Tuning a minibinder against TsaE

The target is the tRNA threonylcarbamoyladenosine biosynthesis protein TsaE from Oceanibacterium hippocampi.

Target sequence: MIRELADQEETEAVARALAAHLRNGDVLALEGTLGIGKTVLARAIIRVCMGAPVEVPSPTFTLLQSYEAKDVTIHHFDLYRIEAPEEAYELGIEDAFEDDVSLVEWPERIAGLLPAGTLVLRLEPGRGGDGSRRLAISSGDPDWVARLAGLDT

Starting binder, 88 residues: MTELQRLWAIVDEAGERDDAALAAEALARIEELVANSPDRTLRIRVEARRSPRLAGGHGRPYVLFRINQEIRDPSGRIHRISDTLLFR

Folding the sequences together gives this model.
């Protein structure tokens, strides 16, 4: 599934639509170069699940932020600074992937640990330039195809 | 800049330097400052542990901090957010 996103507003709209389909045990892998908008996408998803903007001081080098929303717990992993996949276990990644919703930036740092049903969200520069983005959405799990059928409209 | 803002900046500096002792000191002062505040909209609790795991030489020893925050918004709803930091 491919989506052309003309601007950040359209990126945030897709993020809100994705958030509506999340269930416990879902893992979303966010791929793309530094600065392409992975964190913006992740935060938009989290804001929908939390139901309100929540502003807290946060260290800039945090590996894991966890949010207790009404119906789910969401884990936002930013694995840029991880040095070995084994460090992910110390973050509680196994329980997070099994029990909660996880948004994973830099998923290649733990490629072997990702569940087979992971939804992959890849951001690339769009054809329009000027901040446009191309979002490629893929999974090896047909359940995701059924859940996301509404996003193709 | 408030004292709390200054302390969070020290935590970021500690991260840039990979300095767990500086981070621990700054986080302890943040926890104390918030605990002593008459403002009840924010609670912070910091947990720290050293990794017992040096398994097979796959990773270096590290210190892990978990910063747990509870924030009461104007509607009275409490939001729980945590941050996990790793220092080597």
């Amino acid at each position: 599934m491919i989506r052309e996103l003309a601007d950040q507003e359209e990126t945030e709209a897709v993020a809100r639509a994705l958030a509506a389909h999340l269930r416990n045990g879902d893992v979303l892998a966010l791929e793309g170069t530094l600065g392409i908008g992975k964190t913006v996408l992740a935060r938009a998803i989290i804001r929908v699940c939390m139901g309100a903007p929540v502003e807290v001081p946060s260290p800039t080098f945090t590996l894991l932020q966890s949010y207790e929303a009404k119906d789910v717990t969401i884990h936002h992993f930013d694995l840029y600074r991880i040095e070995a996949p084994e460090e992910a276990y110390e973050l509680g990644i196994e329980d997070a992937f099994e029990d909660d919703v996880s948004l994973v930036e830099w998923p290649e740092r733990i490629a072997g640990l990702l569940p087979a049903g992971t939804l992959v969200l890849r951001l690339e520069p769009g054809r329009g330039g000027d901040g446009s983005r191309r979002l490629a959405i893929s999974s090896g799990d047909p359940d995701w195809v059924a859940r996301l059928a509404g996003l193709d409209t | 800049m408030t004292e709390l803002q200054r302390l969070w900046a020290i935590v970021d500096e500690a991260g840039e330097r990979d300095d767990a002792a500086l981070a621990a000191e700054a986080l302890a002062r943040i926890e104390e400052l918030v605990a002593n505040s008459p403002d009840r909209t924010l609670r912070i609790r910091v947990e720290a542990r050293r990794s017992p795991r040096l398994a097979g030489g796959h990773g270096r020893p590290y210190v892990l901090f978990r910063i747990n925050q509870e924030i009461r918004d104007p509607s009275g709803r409490i939001h729980r957010i945590s941050d996990t930091l790793l220092f080597r």

All structures here are computer models, and every effect on binding is predicted from them rather than measured.

Round 1. For this binder, Leu85Glu is predicted to hinder binding. Leu85, on the binder's third strand, rests against the target's Pro59, Phe61 and Thr62. Glutamate keeps those neighbors and adds a hydrogen bond to Thr62, while binder Asp83 loses its bond to target Ser58. The new bond probably cannot pay for placing a charge against proline and phenylalanine rings.

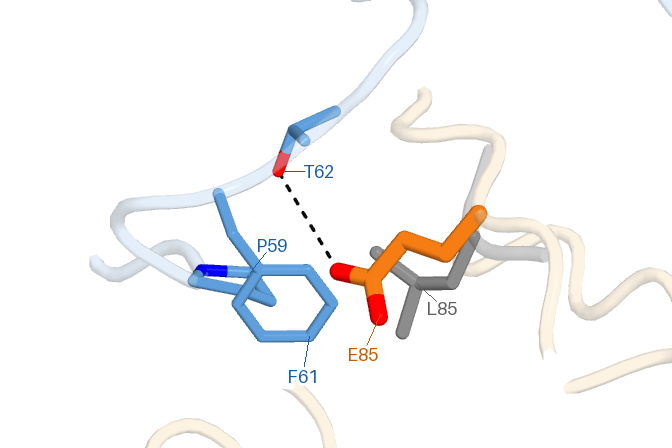
Leu85Glu beside target Pro59, Phe61 and Thr62, with the old side chain in gray, the new one in orange and target residues in blue. Each close-up shows one of several predicted models, with close polar atoms joined by dashes; the text counts only contacts that most of the models share.

Round 2. Engagement of the target by the Arg53Lys + Gln69Ile variant is predicted to wane. Binder loop position 53 has no lasting contact with either side chain. On the second strand, Gln69 touches target Val56 and hydrogen-bonds to the backbone of Pro57. Isoleucine keeps only the Val56 contact, as it has no polar group to offer. The missing bond is a plausible cause, though the mutations are not tested apart.

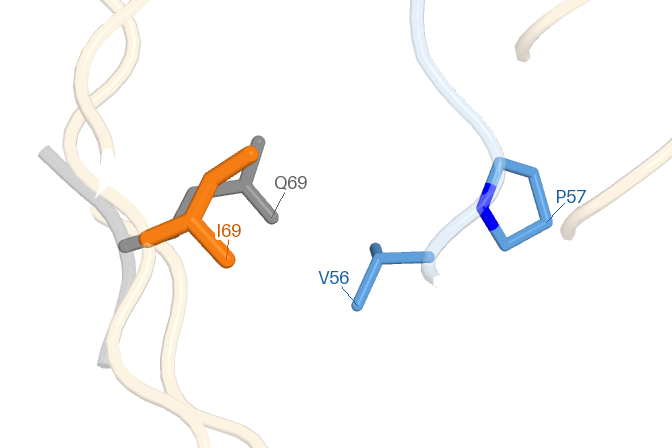
Gln69Ile with target Val56 and Pro57.

Round 3. The sequence containing Arg60Gln + Phe87Ala is expected to bind about as tightly as the parent sequence, which stays in place. The binder's loop loses the salt bridge from Arg60 to target Glu83, and alanine at 87 hardly reaches target Phe61. Either these contacts matter little, or gains elsewhere, such as binder Ile67 meeting target Pro59, offset them.

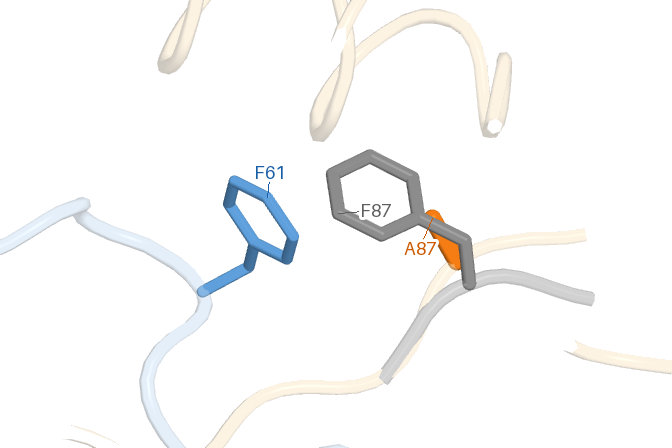
Phe87Ala with target Phe61.

Round 4. Under Trp8Leu + Leu85Lys, predicted binding is far worse. Trp8, on the binder's first helix, lies against target Pro57 and Pro59, whereas leucine makes no consistent contact. Lys85 retains Pro59 and bonds to the backbone of target Thr60, but lets go of Phe61 and Thr62. Binder Val11 and Phe87 also leave Phe61. Both mutations strip nonpolar cover from the same target loop, which may explain the size of the drop.

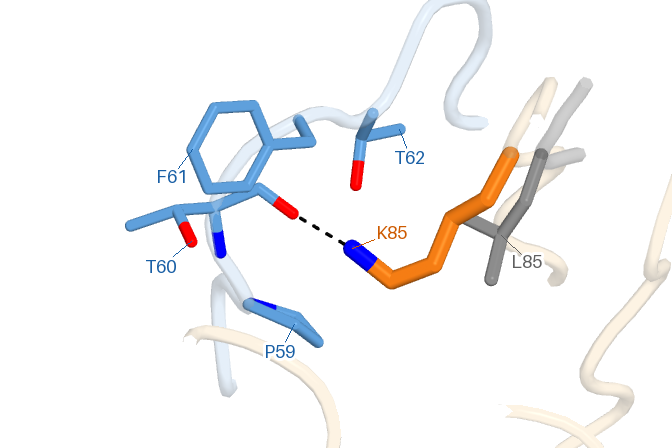
Leu85Lys with target Pro59, Thr60, Phe61 and Thr62.

Round 5. Leu85Trp + Arg88Ile hinders binding in the model. Tryptophan keeps leucine's partners and hydrogen-bonds to target Thr62, but the binder's Val11 and Asp12 lose contacts with Pro59 and Thr60, perhaps crowded by its bulk. At the binder's C-terminus, Arg88 forms salt bridges with target Glu83 and Glu87 and bonds to the backbone of Arg81. Isoleucine gives all that up and only grazes Glu87. Either mutation could be responsible.

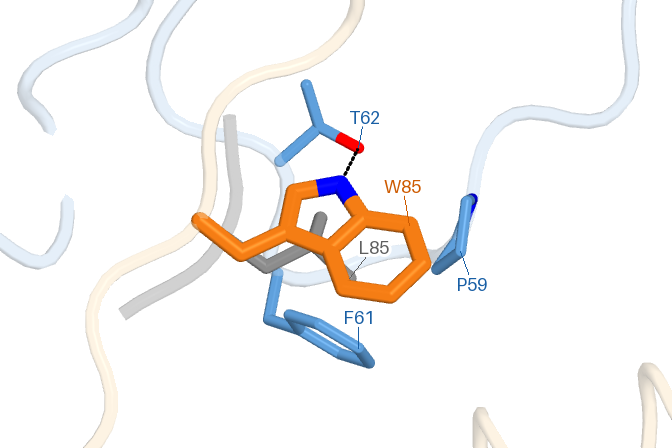
Leu85Trp with target Pro59, Phe61 and Thr62.

Round 6. Engagement by the Trp8Phe + His79Phe variant is predicted to intensify, and it becomes the parent sequence. Phe8 still covers target Pro57 and Pro59 and also touches Ser58. On the third strand, His79 reached only target Val54, while Phe79 meets Met50, Ala52, Val54 and Ala69. A hydrophobic ring seems well suited to that nonpolar cluster, although the gain belongs to the pair.

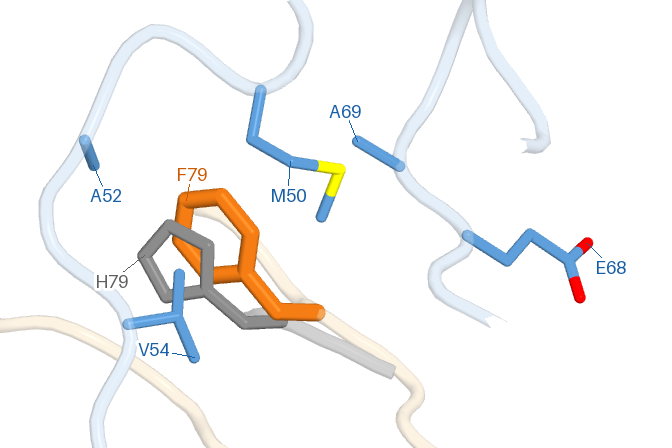
His79Phe with target Met50, Ala52, Val54, Glu68 and Ala69.

Round 7. The sequence containing Ile81Val is expected to bind with about the same tightness and is not kept. One carbon shorter, this third-strand side chain loses target Val54 but holds Val56, Gln65 and Tyr67. A branched hydrophobic residue of either size appears sufficient.

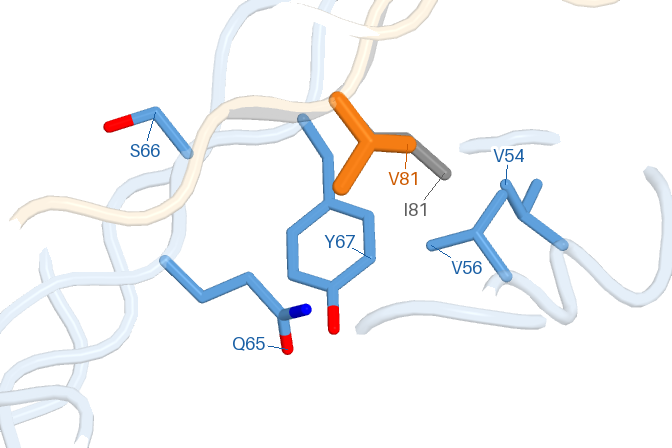
Ile81Val with target Val54, Val56, Gln65, Ser66 and Tyr67.

Round 8. Under Ile67Gln + Arg88Tyr, predicted binding is much worse. The model cannot place this binder reliably, so its new contacts are unknown. In the parent sequence, second-strand Ile67 leans on target Pro59, and Arg88 pairs with target Glu83 and Glu87. The variant makes the first position polar and removes the charge from the second, and either could hurt.

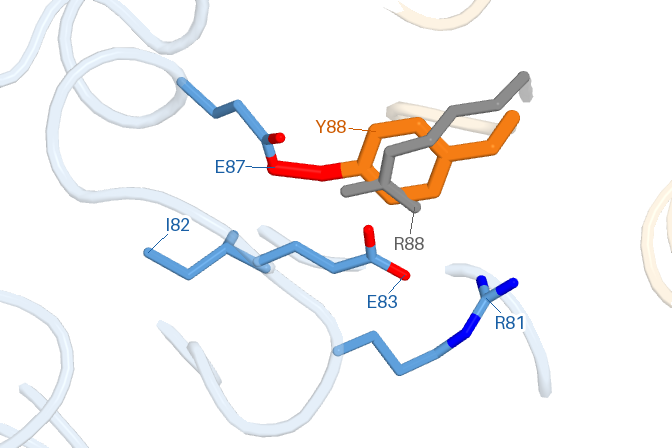
Arg88Tyr with target Arg81, Ile82, Glu83 and Glu87.

Round 9. For this binder, Tyr62Phe + Ile71Met is predicted to be roughly binding-neutral, so the parent sequence stands. Without its hydroxyl, the ring at binder loop position 62 cannot hydrogen-bond to target Glu90, but it still lies against it. Methionine takes over isoleucine's contact with target Val56 on the second strand. That hydrogen bond looks dispensable here.

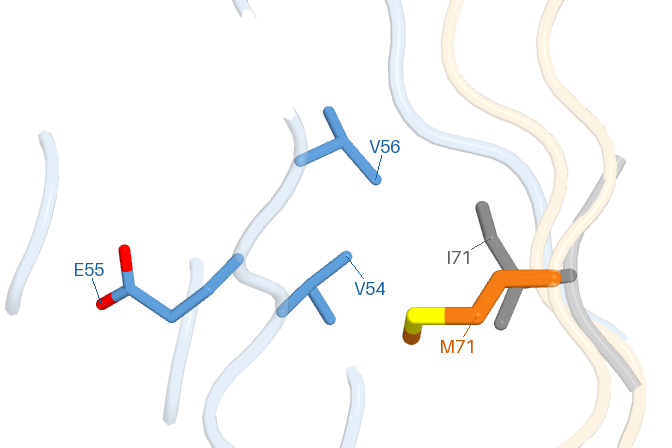
Ile71Met with target Val54, Glu55 and Val56.

Round 10. Engagement by the Asp83Trp + Leu86Ile variant weakens in the prediction. In the parent sequence, third-strand Asp83 hydrogen-bonds to target Ser58, Thr62 and Gln65. Tryptophan touches these residues but bonds to none, likely a poor trade in so polar a spot. Ile86 also keeps target Leu63 while losing Glu87, and binder Tyr62 leaves target Glu90, so the cost may be shared.

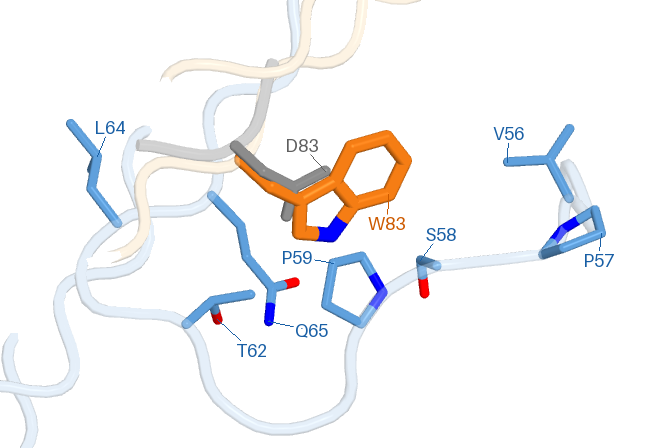
Asp83Trp with target Val56, Pro57, Ser58, Pro59, Thr62, Leu64 and Gln65.

Round 11. The sequence containing Arg88Tyr alone is predicted to bind more loosely. Tyrosine touches and hydrogen-bonds to target Glu87, but the salt bridges and the bond to the Arg81 backbone disappear. This acidic patch seems to want a positive charge. The drop is smaller than in round 8, which suggests that Ile67Gln added damage there.

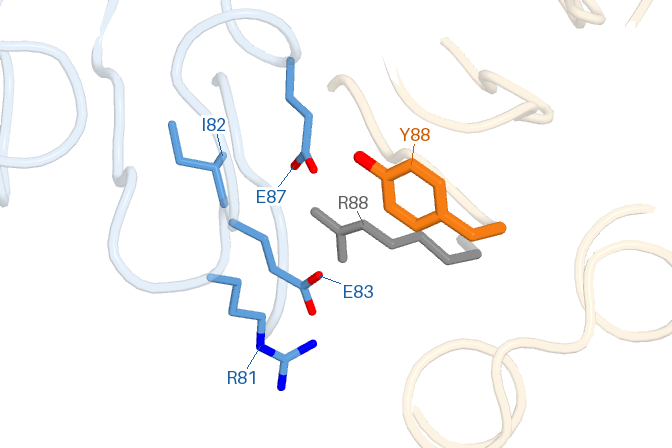
Arg88Tyr on its own, with target Arg81, Ile82, Glu83 and Glu87.

Round 12. Under Arg60His + Ile71Lys, modelled binding is essentially unaffected, and neither mutation is kept. Histidine drops the salt bridge to target Glu83, echoing round 3. Lys71 trades the nonpolar contact with target Val56 for a hydrogen bond to the backbone of Glu55, so this position may have more than one way to contribute.

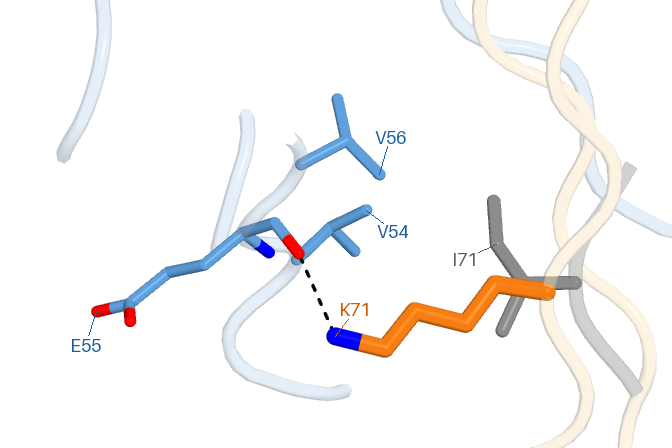
Ile71Lys with target Val54, Glu55 and Val56.

Round 13. Arg53Glu + Leu86Phe comes out about binding-neutral in the model and is left behind. Binder position 53 has no steady partner before or after the charge reversal. Phe86 retains target Leu63 and Glu87 and extends to Glu90. There seems to be room for a ring, but no evident reward.

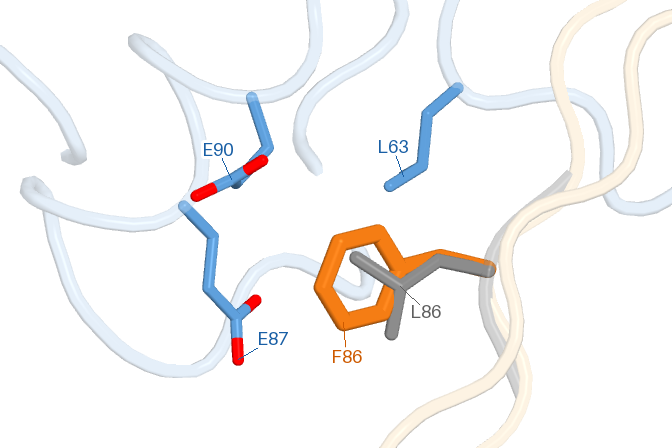
Leu86Phe with target Leu63, Glu87 and Glu90.

Round 14. Engagement by the Phe8Met + Leu85Tyr variant is predicted to fall sharply. Methionine holds target Pro59 but loses Pro57 and Ser58. Tyr85 keeps leucine's neighbors, while binder Val11 comes off target Phe61. As in round 4, losing the ring at 8 while replacing Leu85 goes badly. Flat rings stack well on prolines, which may be part of the reason, but neither round separates the two positions.

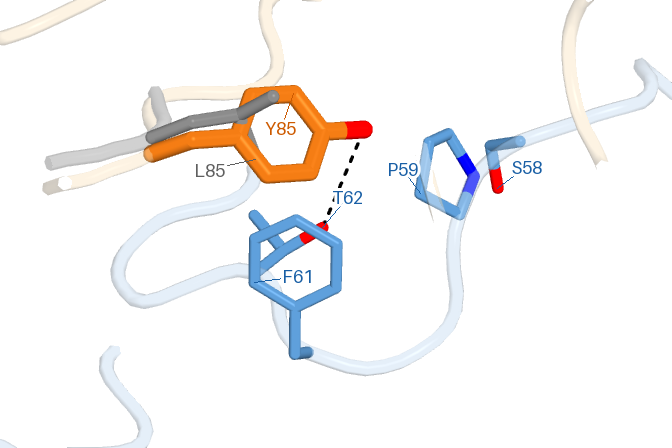
Leu85Tyr with target Ser58, Pro59, Phe61 and Thr62.

Round 15. The sequence containing Arg60Tyr is expected to bind about as well as the parent sequence and is not adopted. Tyrosine finds no regular partner, and the salt bridge to target Glu83 goes again. This single mutation is the clearest sign that the bridge adds little, perhaps because binder Arg88 already pairs with that glutamate.

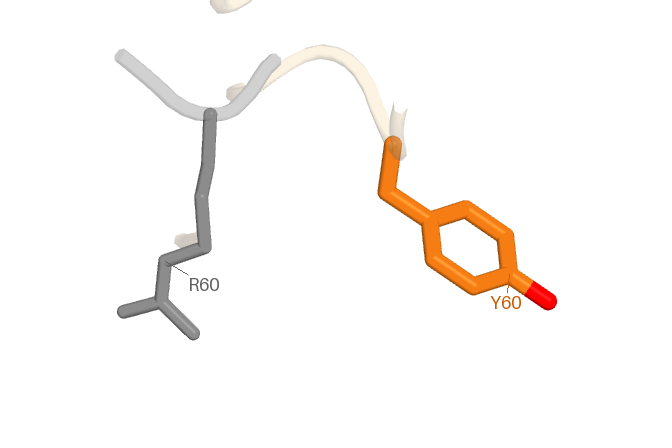
Arg60Tyr, with the old binder laid onto the new pose and no target residue near enough to draw.

Round 16. Under Gln69Tyr, predicted binding is better, and this variant becomes the parent sequence. Tyrosine preserves the contact with target Val56 and the hydrogen bond to the Pro57 backbone, and it also lies against Pro57 itself. Offering both a ring and a hydrogen-bond donor probably explains the gain, since isoleucine in round 2 had neither. Shifts elsewhere may contribute: binder Arg53 gains a salt bridge to target Glu90, and binder Tyr62 a hydrogen bond to target Glu86.

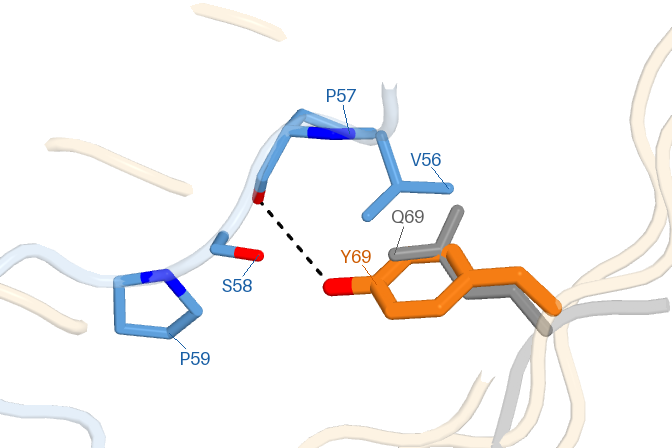
Gln69Tyr with target Val56, Pro57, Ser58 and Pro59.

Round 17. For this binder, Gly15Tyr + Ser51His is predicted to hinder binding. On the first helix, Tyr15 reaches target Phe61, which glycine only brushed, but binder Val11 loses that same ring. In the loop, His51 gives up serine's hydrogen bond to target Glu90, and binder Arg49 loses its salt bridge and backbone bond to Glu90 too. Both larger side chains may be displacing useful contacts.

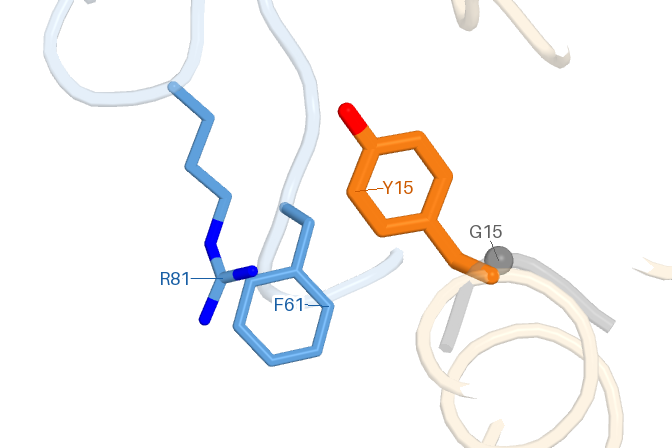
Gly15Tyr with target Phe61 and Arg81.

Round 18. Engagement by the Ile71Asn variant is predicted to persist about unchanged, so Ile71 stays. Like lysine before it, asparagine exchanges the contact with target Val56 for a hydrogen bond to the Glu55 backbone. The two interactions appear to be worth about the same.

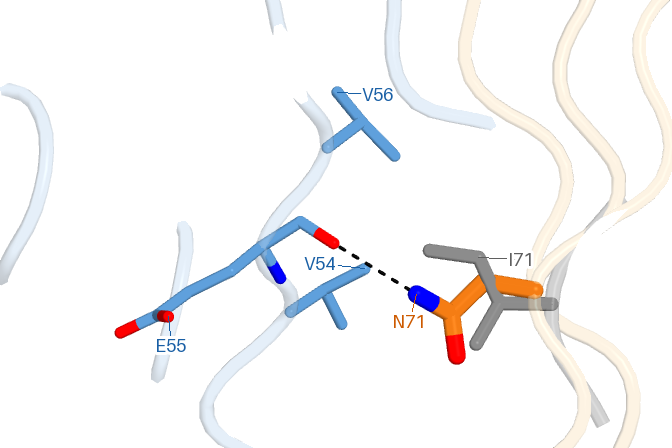
Ile71Asn with target Val54, Glu55 and Val56.

The best design is the one from round 16, carrying Trp8Phe + Gln69Tyr + His79Phe. It is predicted to bind far better than the starting binder, and its interface is modelled with confidence.

Final sequence: MTELQRLFAIVDEAGERDDAALAAEALARIEELVANSPDRTLRIRVEARRSPRLAGGHGRPYVLFRINYEIRDPSGRIFRISDTLLFR

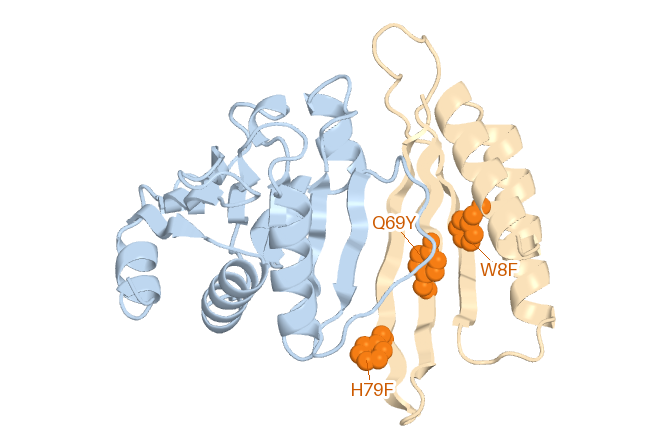
The whole final complex, with the target in pale blue, the binder in pale orange and the side chains that differ from the start as orange spheres.

So what does TsaE want from a binder? The predictions favor a strand that pairs with its own, here through backbone hydrogen bonds from binder Arg80, Ser82 and Thr84 to target Glu68, Ser66, Leu64 and Leu63. Beside it, they favor hydrophobic cover for the target loop from Val56 to Phe61: an aromatic ring at binder position 8, leucine at 85, isoleucine at 67, and tyrosine at 69, which also bonds to the Pro57 backbone. Phenylalanine at 79 appears to suit target Met50, Ala52 and Val54. The favored polar anchors are Asp83, near target Ser58 and Gln65, and Arg88, between target Glu83 and Glu87.

Binder positions 60 and 71 tolerate varied side chains, and 81 accepts valine. The models argue against a charge at 85 or an uncharged residue at 88. With less certainty, because the mutations came in pairs, they also discourage giving up the ring at 8, making 67 polar, losing the hydrogen bond at 69, and adding bulk at 15, 51, 83 or 85.